Student: The target is a P-II family nitrogen regulator from an unclassified Thalassotalea.

Target sequence: MSEIIYLTDVALITCVLDKKRTESVLLAARNVGARVASVHAVHGWGVRERFGALGVAVESEKDVIVFMVSSDQQDLMFEAIYKAAELNVPGIGYMFVSPVERVATYVPEAVRKELGVNPE

Starting binder: SKENYLMLFNQDTGIVRFYDSKDRVILIVRVKSPSDALILGQIFMKLQKVLSGEDAEEELVRLMEAIADAMGLEAERVN

Modelled complex:
Amino acid sequence: MSEIIYLTDVALITCVLDKKRTESVLLAARNVGARVASVHAVHGWGVRERFGALGVAVESEKDVIVFMVSSDQQDLMFEAIYKAAELNVPGIGYMFVSPVERVATYVPEAVRKELGVNPE
Amino acid sequence: SKENYLMLFNQDTGIVRFYDSKDRVILIVRVKSPSDALILGQIFMKLQKVLSGEDAEEELVRLMEAIADAMGLEAERVN
Repeated sequence: MSEIIYLTDVALITCVLDKKRTESVLLAARNVGARVASVHAVHGWGVRERFGALGVAVESEKDVIVFMVSSDQQDLMFEAIYKAAELNVPGIGYMFVSPVERVATYVPEAVRKELGVNPE
Repeated sequence: SKENYLMLFNQDTGIVRFYDSKDRVILIVRVKSPSDALILGQIFMKLQKVLSGEDAEEELVRLMEAIADAMGLEAERVN
């Protein structure tokens, strides 16, 4: 049979939101058990950042925050992040979940041993 | 007591930082792509759940270095 070691049972929660909310969202997620996140900046021209007739455009800075969470905690984590980011307010941002069905990579023996992962 | 280690990936710089429970950086890994961070993050989450005892931090750092090295990534201990 295969020697493939699968890393499973995680989901990614992605948030796109105003940069000034990033710290509070990271802290809120941490408080409910998030331990892995990535952050990167993006720039966008949202409808809210346009000023109409004179063509004035306001560039807004947004962050993309990706949390890696255990699949069994994703609903709790999703709700906590939604609240901390105030995503019920128009134009703040959005979020979504991407399940990670399987990841396979080389795993050094010392790490495999500690994790107790073996092909079944 | 529960350990509360963190991993933060700054995708703009390509730097992954691991923090101890007092928010001090204990390991830095430079990645080549976001998929490297995905792998590191999955391993980190799983190791944090199983490592315990007074040597847990040193074992976490050692094992994360081992996976980073196997991936051809530069890792640097801090402390």

Tutor: Every structure and outcome here is a computational prediction, and nothing is measured in an assay.

Student: The binder's L38, in its first helix, rests against the target's L12 and M68. Does L38M make the binder stick better?

Tutor: No, predicted binding is worse, so the starting design remains the incumbent, our best so far. Methionine keeps target M68 but loses L12. Leucine's compact, branched shape may fit better here.

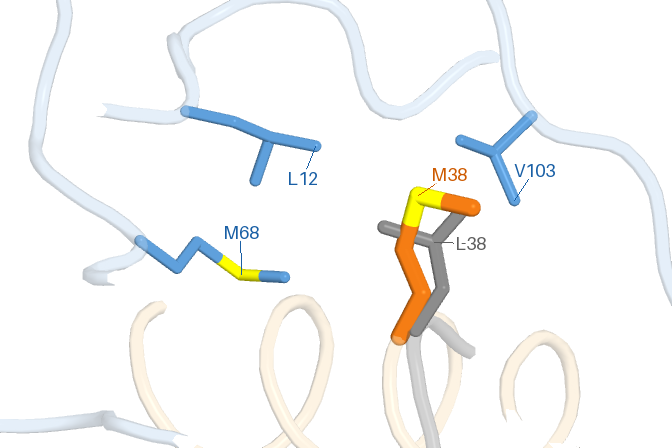
L38M near target L12, M68 and V103, with the old side chain gray, the new one orange and target residues blue. Only one of the repeated predictions is pictured each time, with dashes for its possible hydrogen bonds; some don't hold up in repeat predictions, and the text doesn't count them.

Student: Binder M7, in the first strand, touches target V36 and forms backbone hydrogen bonds with R35 and A37. Does M7D hurt?

Tutor: Yes, predicted binding suffers badly, and no reliable placement of the binder emerges. Aspartate is short, charged and poorly suited to strands, so it probably undermines both the packing and the backbone pairing.

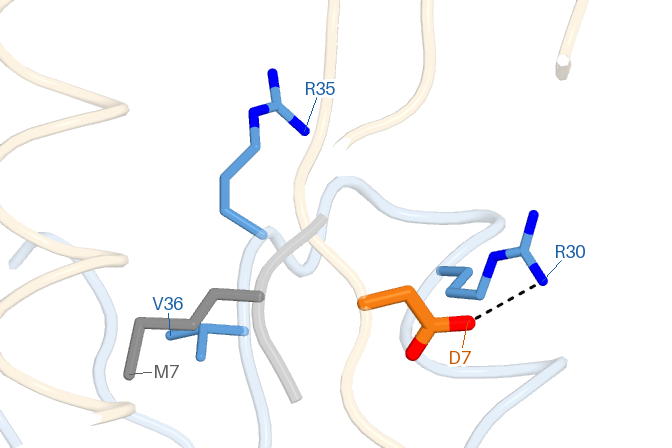
M7D with target R30, R35 and V36.

Student: How would L6F/E59R change engagement? Binder L6 lies against target R30 and R35, while E59, in the second helix, has no lasting target contact.

Tutor: Predicted engagement strengthens, and this variant becomes the incumbent. The binder shifts, and F6 spreads across target R30, A34, R35, V36 and A37, while binder L8 gains target L26 and S38. R59 makes no lasting contact either. The ring's broader coverage is the likelier cause, though the swaps arrive together.

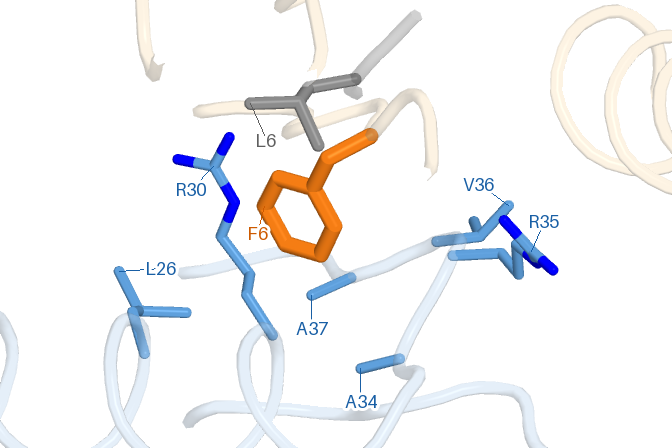
L6F with target L26, R30 and A34 through A37.

Student: Binder Q48, in the first helix, leans on target R35 and hydrogen-bonds to it. Does Q48N lose or gain affinity?

Tutor: It loses predicted affinity. Asparagine only grazes target R35, the binder shifts, and its F6 leaves target V36 and A37. The amide is the same, but one carbon less apparently leaves it short of reach.

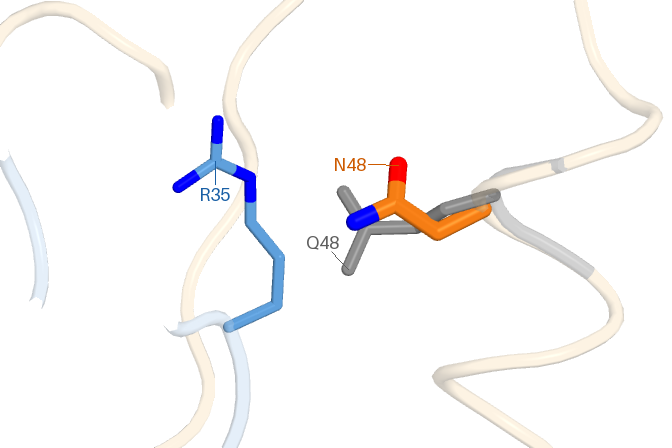
Q48N and target R35, with the old binder laid onto the new pose.

Student: Which way does affinity move with F6Y, at the ring covering target R30 and A34 through A37?

Tutor: Downward, in the prediction. Tyrosine hydrogen-bonds to target R30 and still touches R35, but loses A34, V36 and A37 as the pose shifts. Its hydroxyl may draw the ring away from that nonpolar patch, at a cost the new bond does not repay.

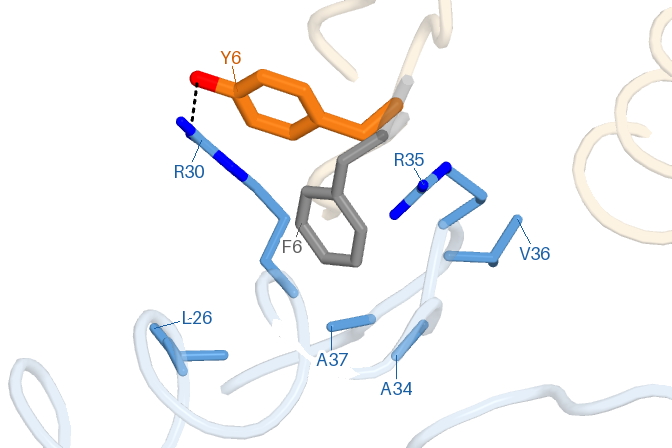
F6Y with target L26, R30 and A34 through A37.

Student: Binder Q42, in the first helix, touches target L7 and M68. Does Q42M improve binding?

Tutor: Yes, predicted binding improves, and the incumbent now carries L6F/E59R/Q42M. Methionine keeps both contacts and adds target I5, V103 and L115. All are hydrophobic, so a flexible nonpolar chain plausibly suits them better than an amide that needs hydrogen-bond partners.

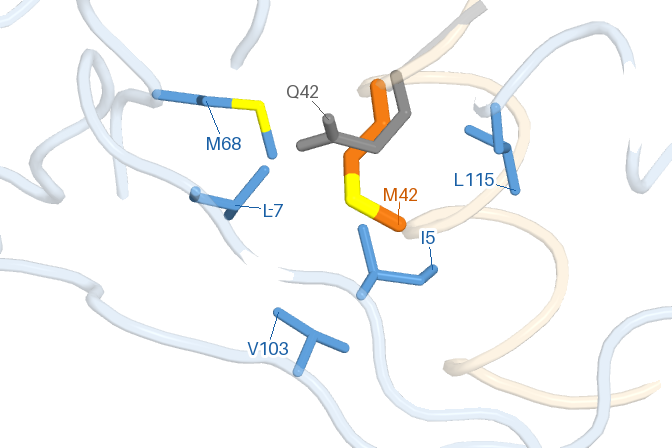
Q42M with target I5, L7, M68, V103 and L115.

Student: The binder's loop residue D23 forms a salt bridge with target R30. Is D23N harmful?

Tutor: No, it is predicted to be essentially neutral, and the incumbent stays. Asparagine still hydrogen-bonds to target R30, which suggests a polar partner suffices without the charge.

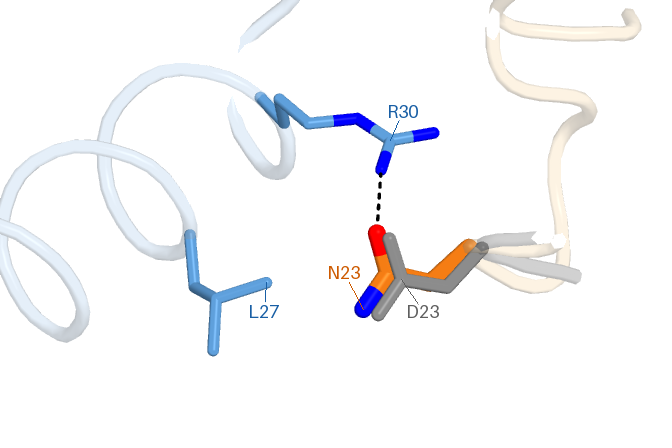
D23N with target L27 and R30.

Student: What does M45L/A66L do to engagement? Binder M45, in the first helix, meets target R35, V36, M68 and V69; A66, in the second, has no regular partner.

Tutor: Modelled engagement is about unchanged, so neither swap is kept. L45 retains those target contacts except R35, and L66 reaches target P108, while binder F6 loses target V36 and A37. Gains and losses may cancel.

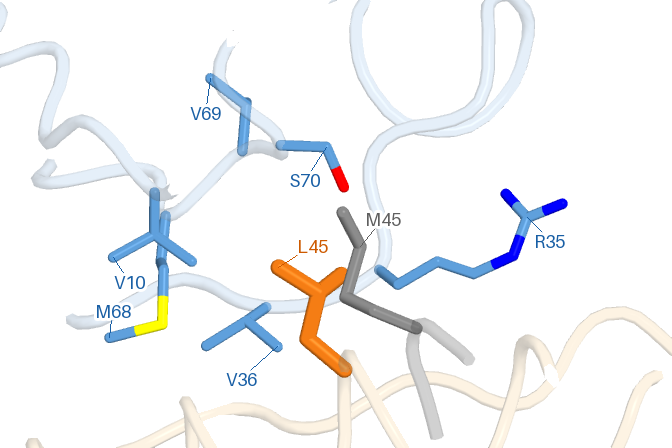
M45L with target V10, R35, V36 and M68 through S70.

Student: Binder M71, in the second helix, sits against target V111. Is affinity lost or gained with M71R?

Tutor: Neither, by the prediction. Arginine trades that contact for a hydrogen bond to target T105, suggesting this spot tolerates a long polar chain. The incumbent stands.

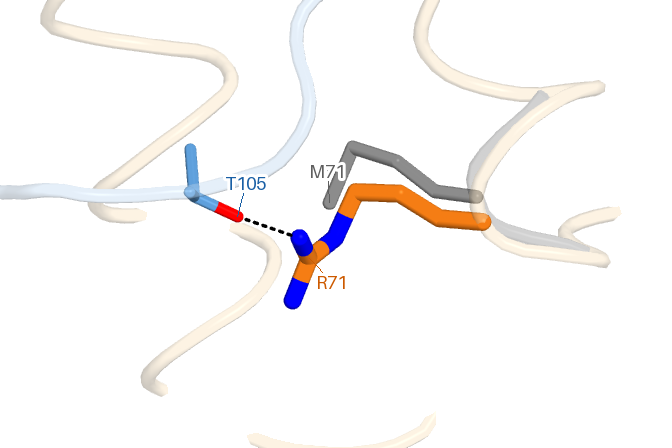
M71R and target T105, with the old binder laid onto the new pose.

Student: Where does M45L/I67Q take affinity? Binder M45 again starts against target R35, V36, M68 and V69, and I67, in the second helix, just brushes target V111.

Tutor: Predicted affinity stays put, as does the incumbent. L45 again holds target V36, M68 and V69, and Q67 hydrogen-bonds to the backbone of target Y106. Leucine seems an adequate hydrophobic substitute at 45, though it always comes with another swap.

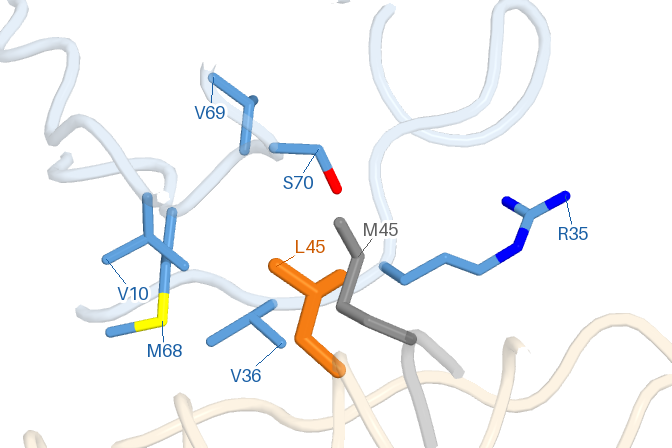
M45L with target V10, R35, V36 and M68 through S70.

Student: Does the binder hold on better with F6G, replacing the ring over target R30 and A34 through A37?

Tutor: No, predicted binding is worse. Glycine hardly meets target R30 and R35, and binder L8 and N10 lose target S38 and V39, respectively. Removing the side chain probably both uncovers the patch and loosens the strand.

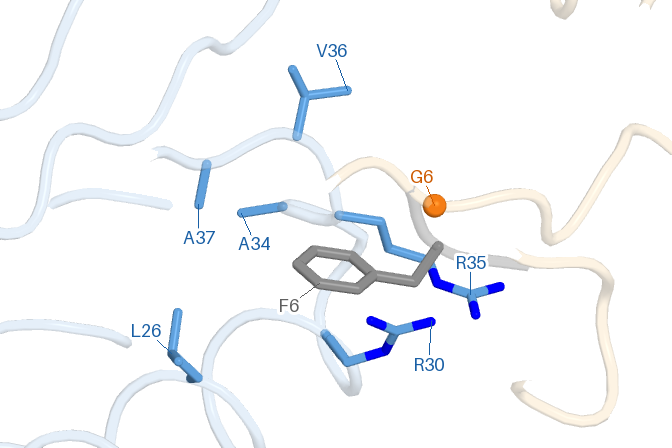
F6G with target L26, R30 and A34 through A37.

Student: Does F6W/L38V hurt? Binder F6 covers that same patch, and L38 now touches target V103.

Tutor: Yes, binding is expected to suffer. Tryptophan reaches target L26 but loses V36, and binder L8 loses target L26 and S38. V38 only skims target M68. The larger ring may crowd the strand, or valine may be too short; the pair cannot tell us which.

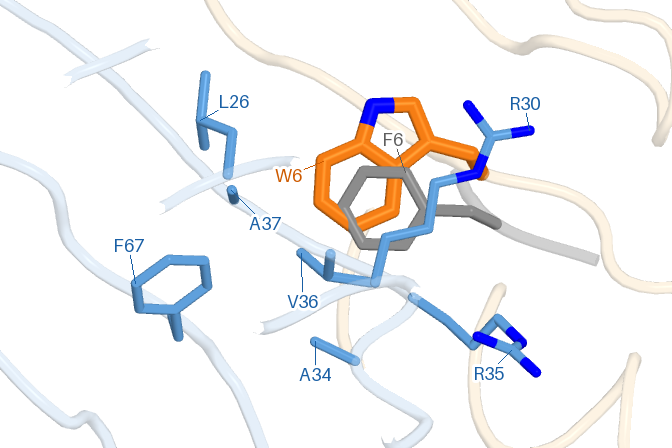
F6W with target L26, R30, A34 through A37, and F67.

Student: How does M7E alter engagement, where the binder's methionine touches target V36 and pairs its backbone with R35 and A37?

Tutor: Predicted engagement weakens sharply. The backbone bonds disappear, glutamate scarcely touches target R35, and binder F6 loses target R30, A34 and R35 as the pose shifts. As with aspartate, a charge seems unwelcome beside target V36, and extra length does not help.

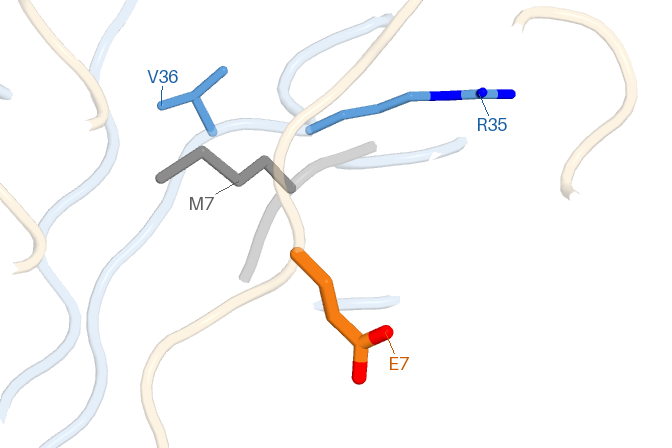
M7E with target R35 and V36.

Student: Does Q11M/K49V lose or gain affinity? The binder's loop residue Q11 touches target H40 and bonds backbone to backbone with V39. Binder K49, in the first helix, makes a salt bridge with target D9.

Tutor: Neither gain nor loss is predicted, so the incumbent remains. M11 preserves both interactions, while V49 gives up the salt bridge and lightly brushes target R35. The bridge looks dispensable, unless methionine compensates for it.

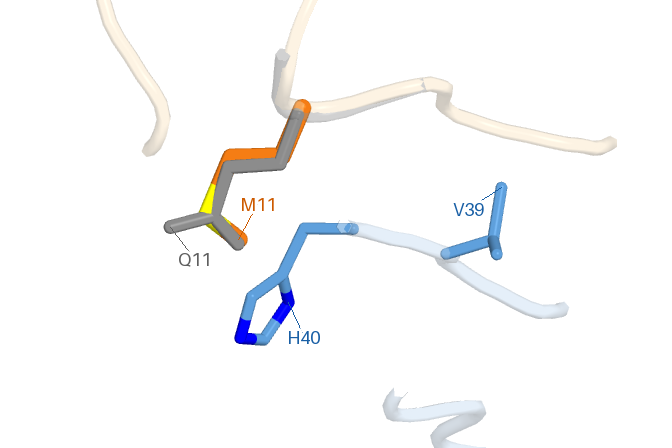
Q11M with target V39 and H40.

Student: Which direction does affinity take with L8K/D23N? Binder L8, in the first strand, lies on target L26, A37 and S38, and D23 pairs with target R30.

Tutor: The predicted direction is down. K8 exchanges its packing for a salt bridge with target E23, and N23 hydrogen-bonds to target R30. Since D23N alone is about neutral, L8K is the likely cause: an exposed charge pair seems a poor substitute for hydrophobic cover.

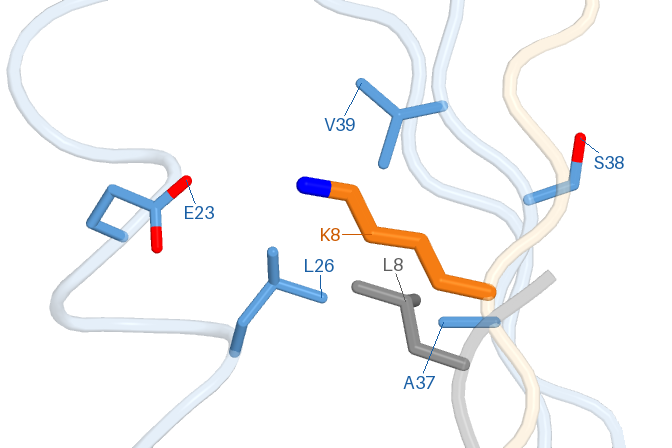
L8K with target E23, L26 and A37 through V39.

Student: The binder's loop residue D12 touches target H40 and hydrogen-bonds to the backbone of A41, while binder D23 bridges to target R30. Does D12F/D23E make binding tighter?

Tutor: No, predicted binding is far worse. The pose shifts and F12 finds no stable contact, while E23 keeps the salt bridge. That points toward D12F, since phenylalanine's side chain cannot make the hydrogen bond, but neither swap is seen alone.

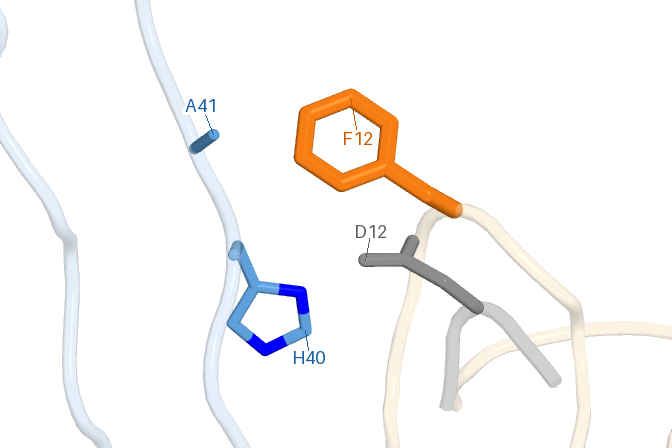
D12F with target H40 and A41.

Student: Is M7Y/A70P damaging? Binder M7 has its contacts with target R35, V36 and A37, and A70, in the second helix, grazes target A110 and V111.

Tutor: Yes, predicted binding suffers heavily, and no dependable complex emerges. Tyrosine may be too bulky at the strand pairing, and proline may disrupt the helix. Either could be responsible.

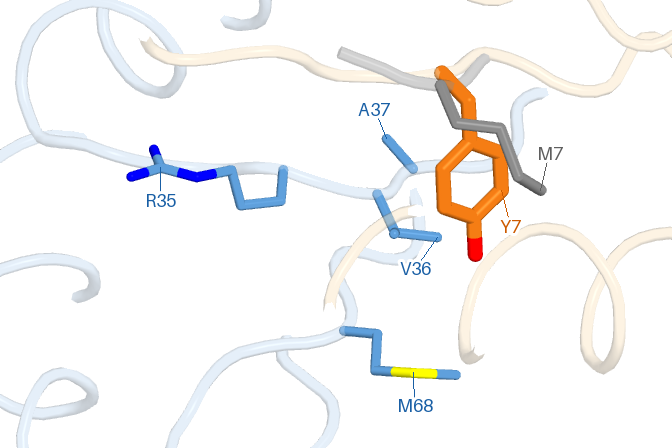
M7Y with target R35, V36, A37 and M68, the variant laid onto the earlier design's pose.

Student: How would I39F/A70I affect engagement? Binder I39, in the first helix, nestles against target T105, V107 and L115, and A70 is just within reach of target A110 and V111.

Tutor: It greatly weakens predicted engagement. F39 keeps only target T105, I70 meets target P108, and binder M42 loses target I5. Added bulk may unseat the helices, though the blame cannot be divided between the swaps.

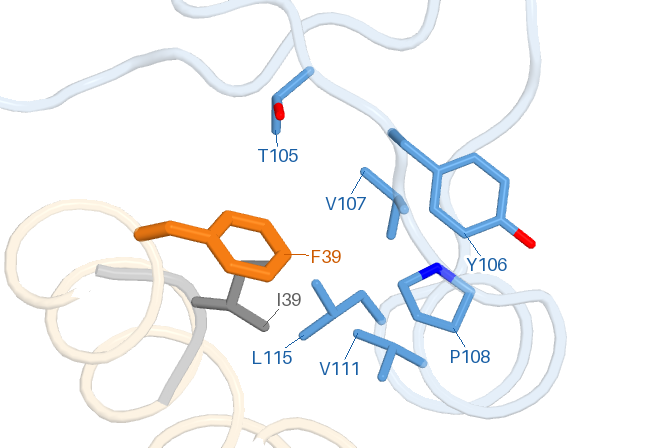
I39F with target T105 through P108, V111 and L115.

Student: Does Q11E/M71F lose or gain affinity? Binder Q11 contacts target H40 and the V39 backbone, and binder M71 rests on target V111.

Tutor: It loses affinity in the model. E11 keeps its contacts and adds a hydrogen bond to target H40, while F71 leaves target V111 and only brushes T105 and Y106. Binder L8 and N10 also lose target S38 and V39. M71R shows similar losses without a penalty, so the contacts do not clearly explain this result.

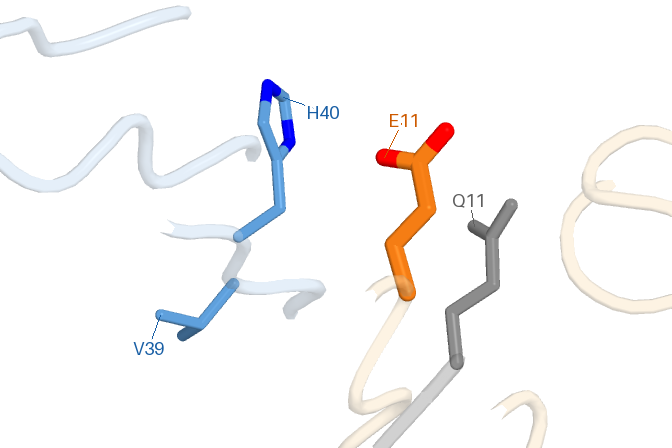
Q11E with target V39 and H40.

Student: Which design comes out best overall?

Tutor: The incumbent with L6F/E59R/Q42M, which has a confidently modelled interface and is predicted to bind far better than the start.

Final binder: SKENYFMLFNQDTGIVRFYDSKDRVILIVRVKSPSDALILGMIFMKLQKVLSGEDAEERLVRLMEAIADAMGLEAERVN

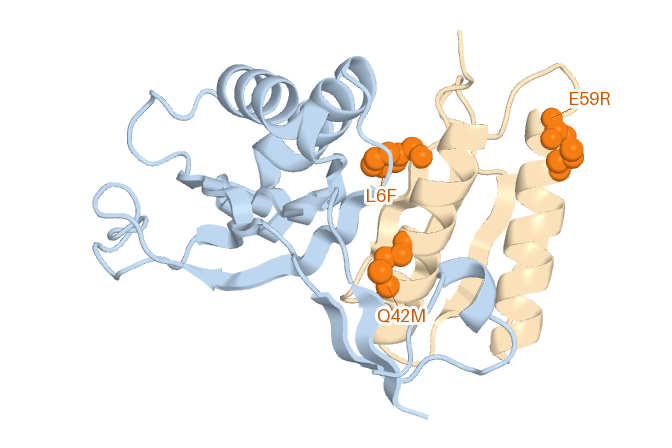
The final complex, with the target pale blue, the binder pale orange and side chains that differ from the start shown as orange spheres.

Student: What does this target want from a binder?

Tutor: The predictions favor a strand that pairs with the target's R35 through V39, backed by hydrophobic side chains: phenylalanine at binder position 6, methionine at 7 and leucine at 8. They also favor a helix that covers the target's nonpolar surface, above all with methionine at binder 42 among target I5, L7, M68, V103 and L115. Leucine at 38, isoleucine at 39 and methionine or leucine at 45 accompany it.

Among the binder's polar contacts, the predictions favor glutamine's reach at 48 toward target R35 and, less certainly, aspartate at 12 beside the target's A41 backbone. Binder positions 23 and 71 tolerate some change, as 11 and 49 appear to.

They disfavor acids at binder 7, lysine at 8, and glycine or tyrosine at 6. Added bulk at 6, 7, 12, 39 or 70, and proline at 70, are suspect, although that evidence comes from paired swaps. On this surface, well-fitted nonpolar packing is predicted to count for more than an extra hydrogen bond or salt bridge.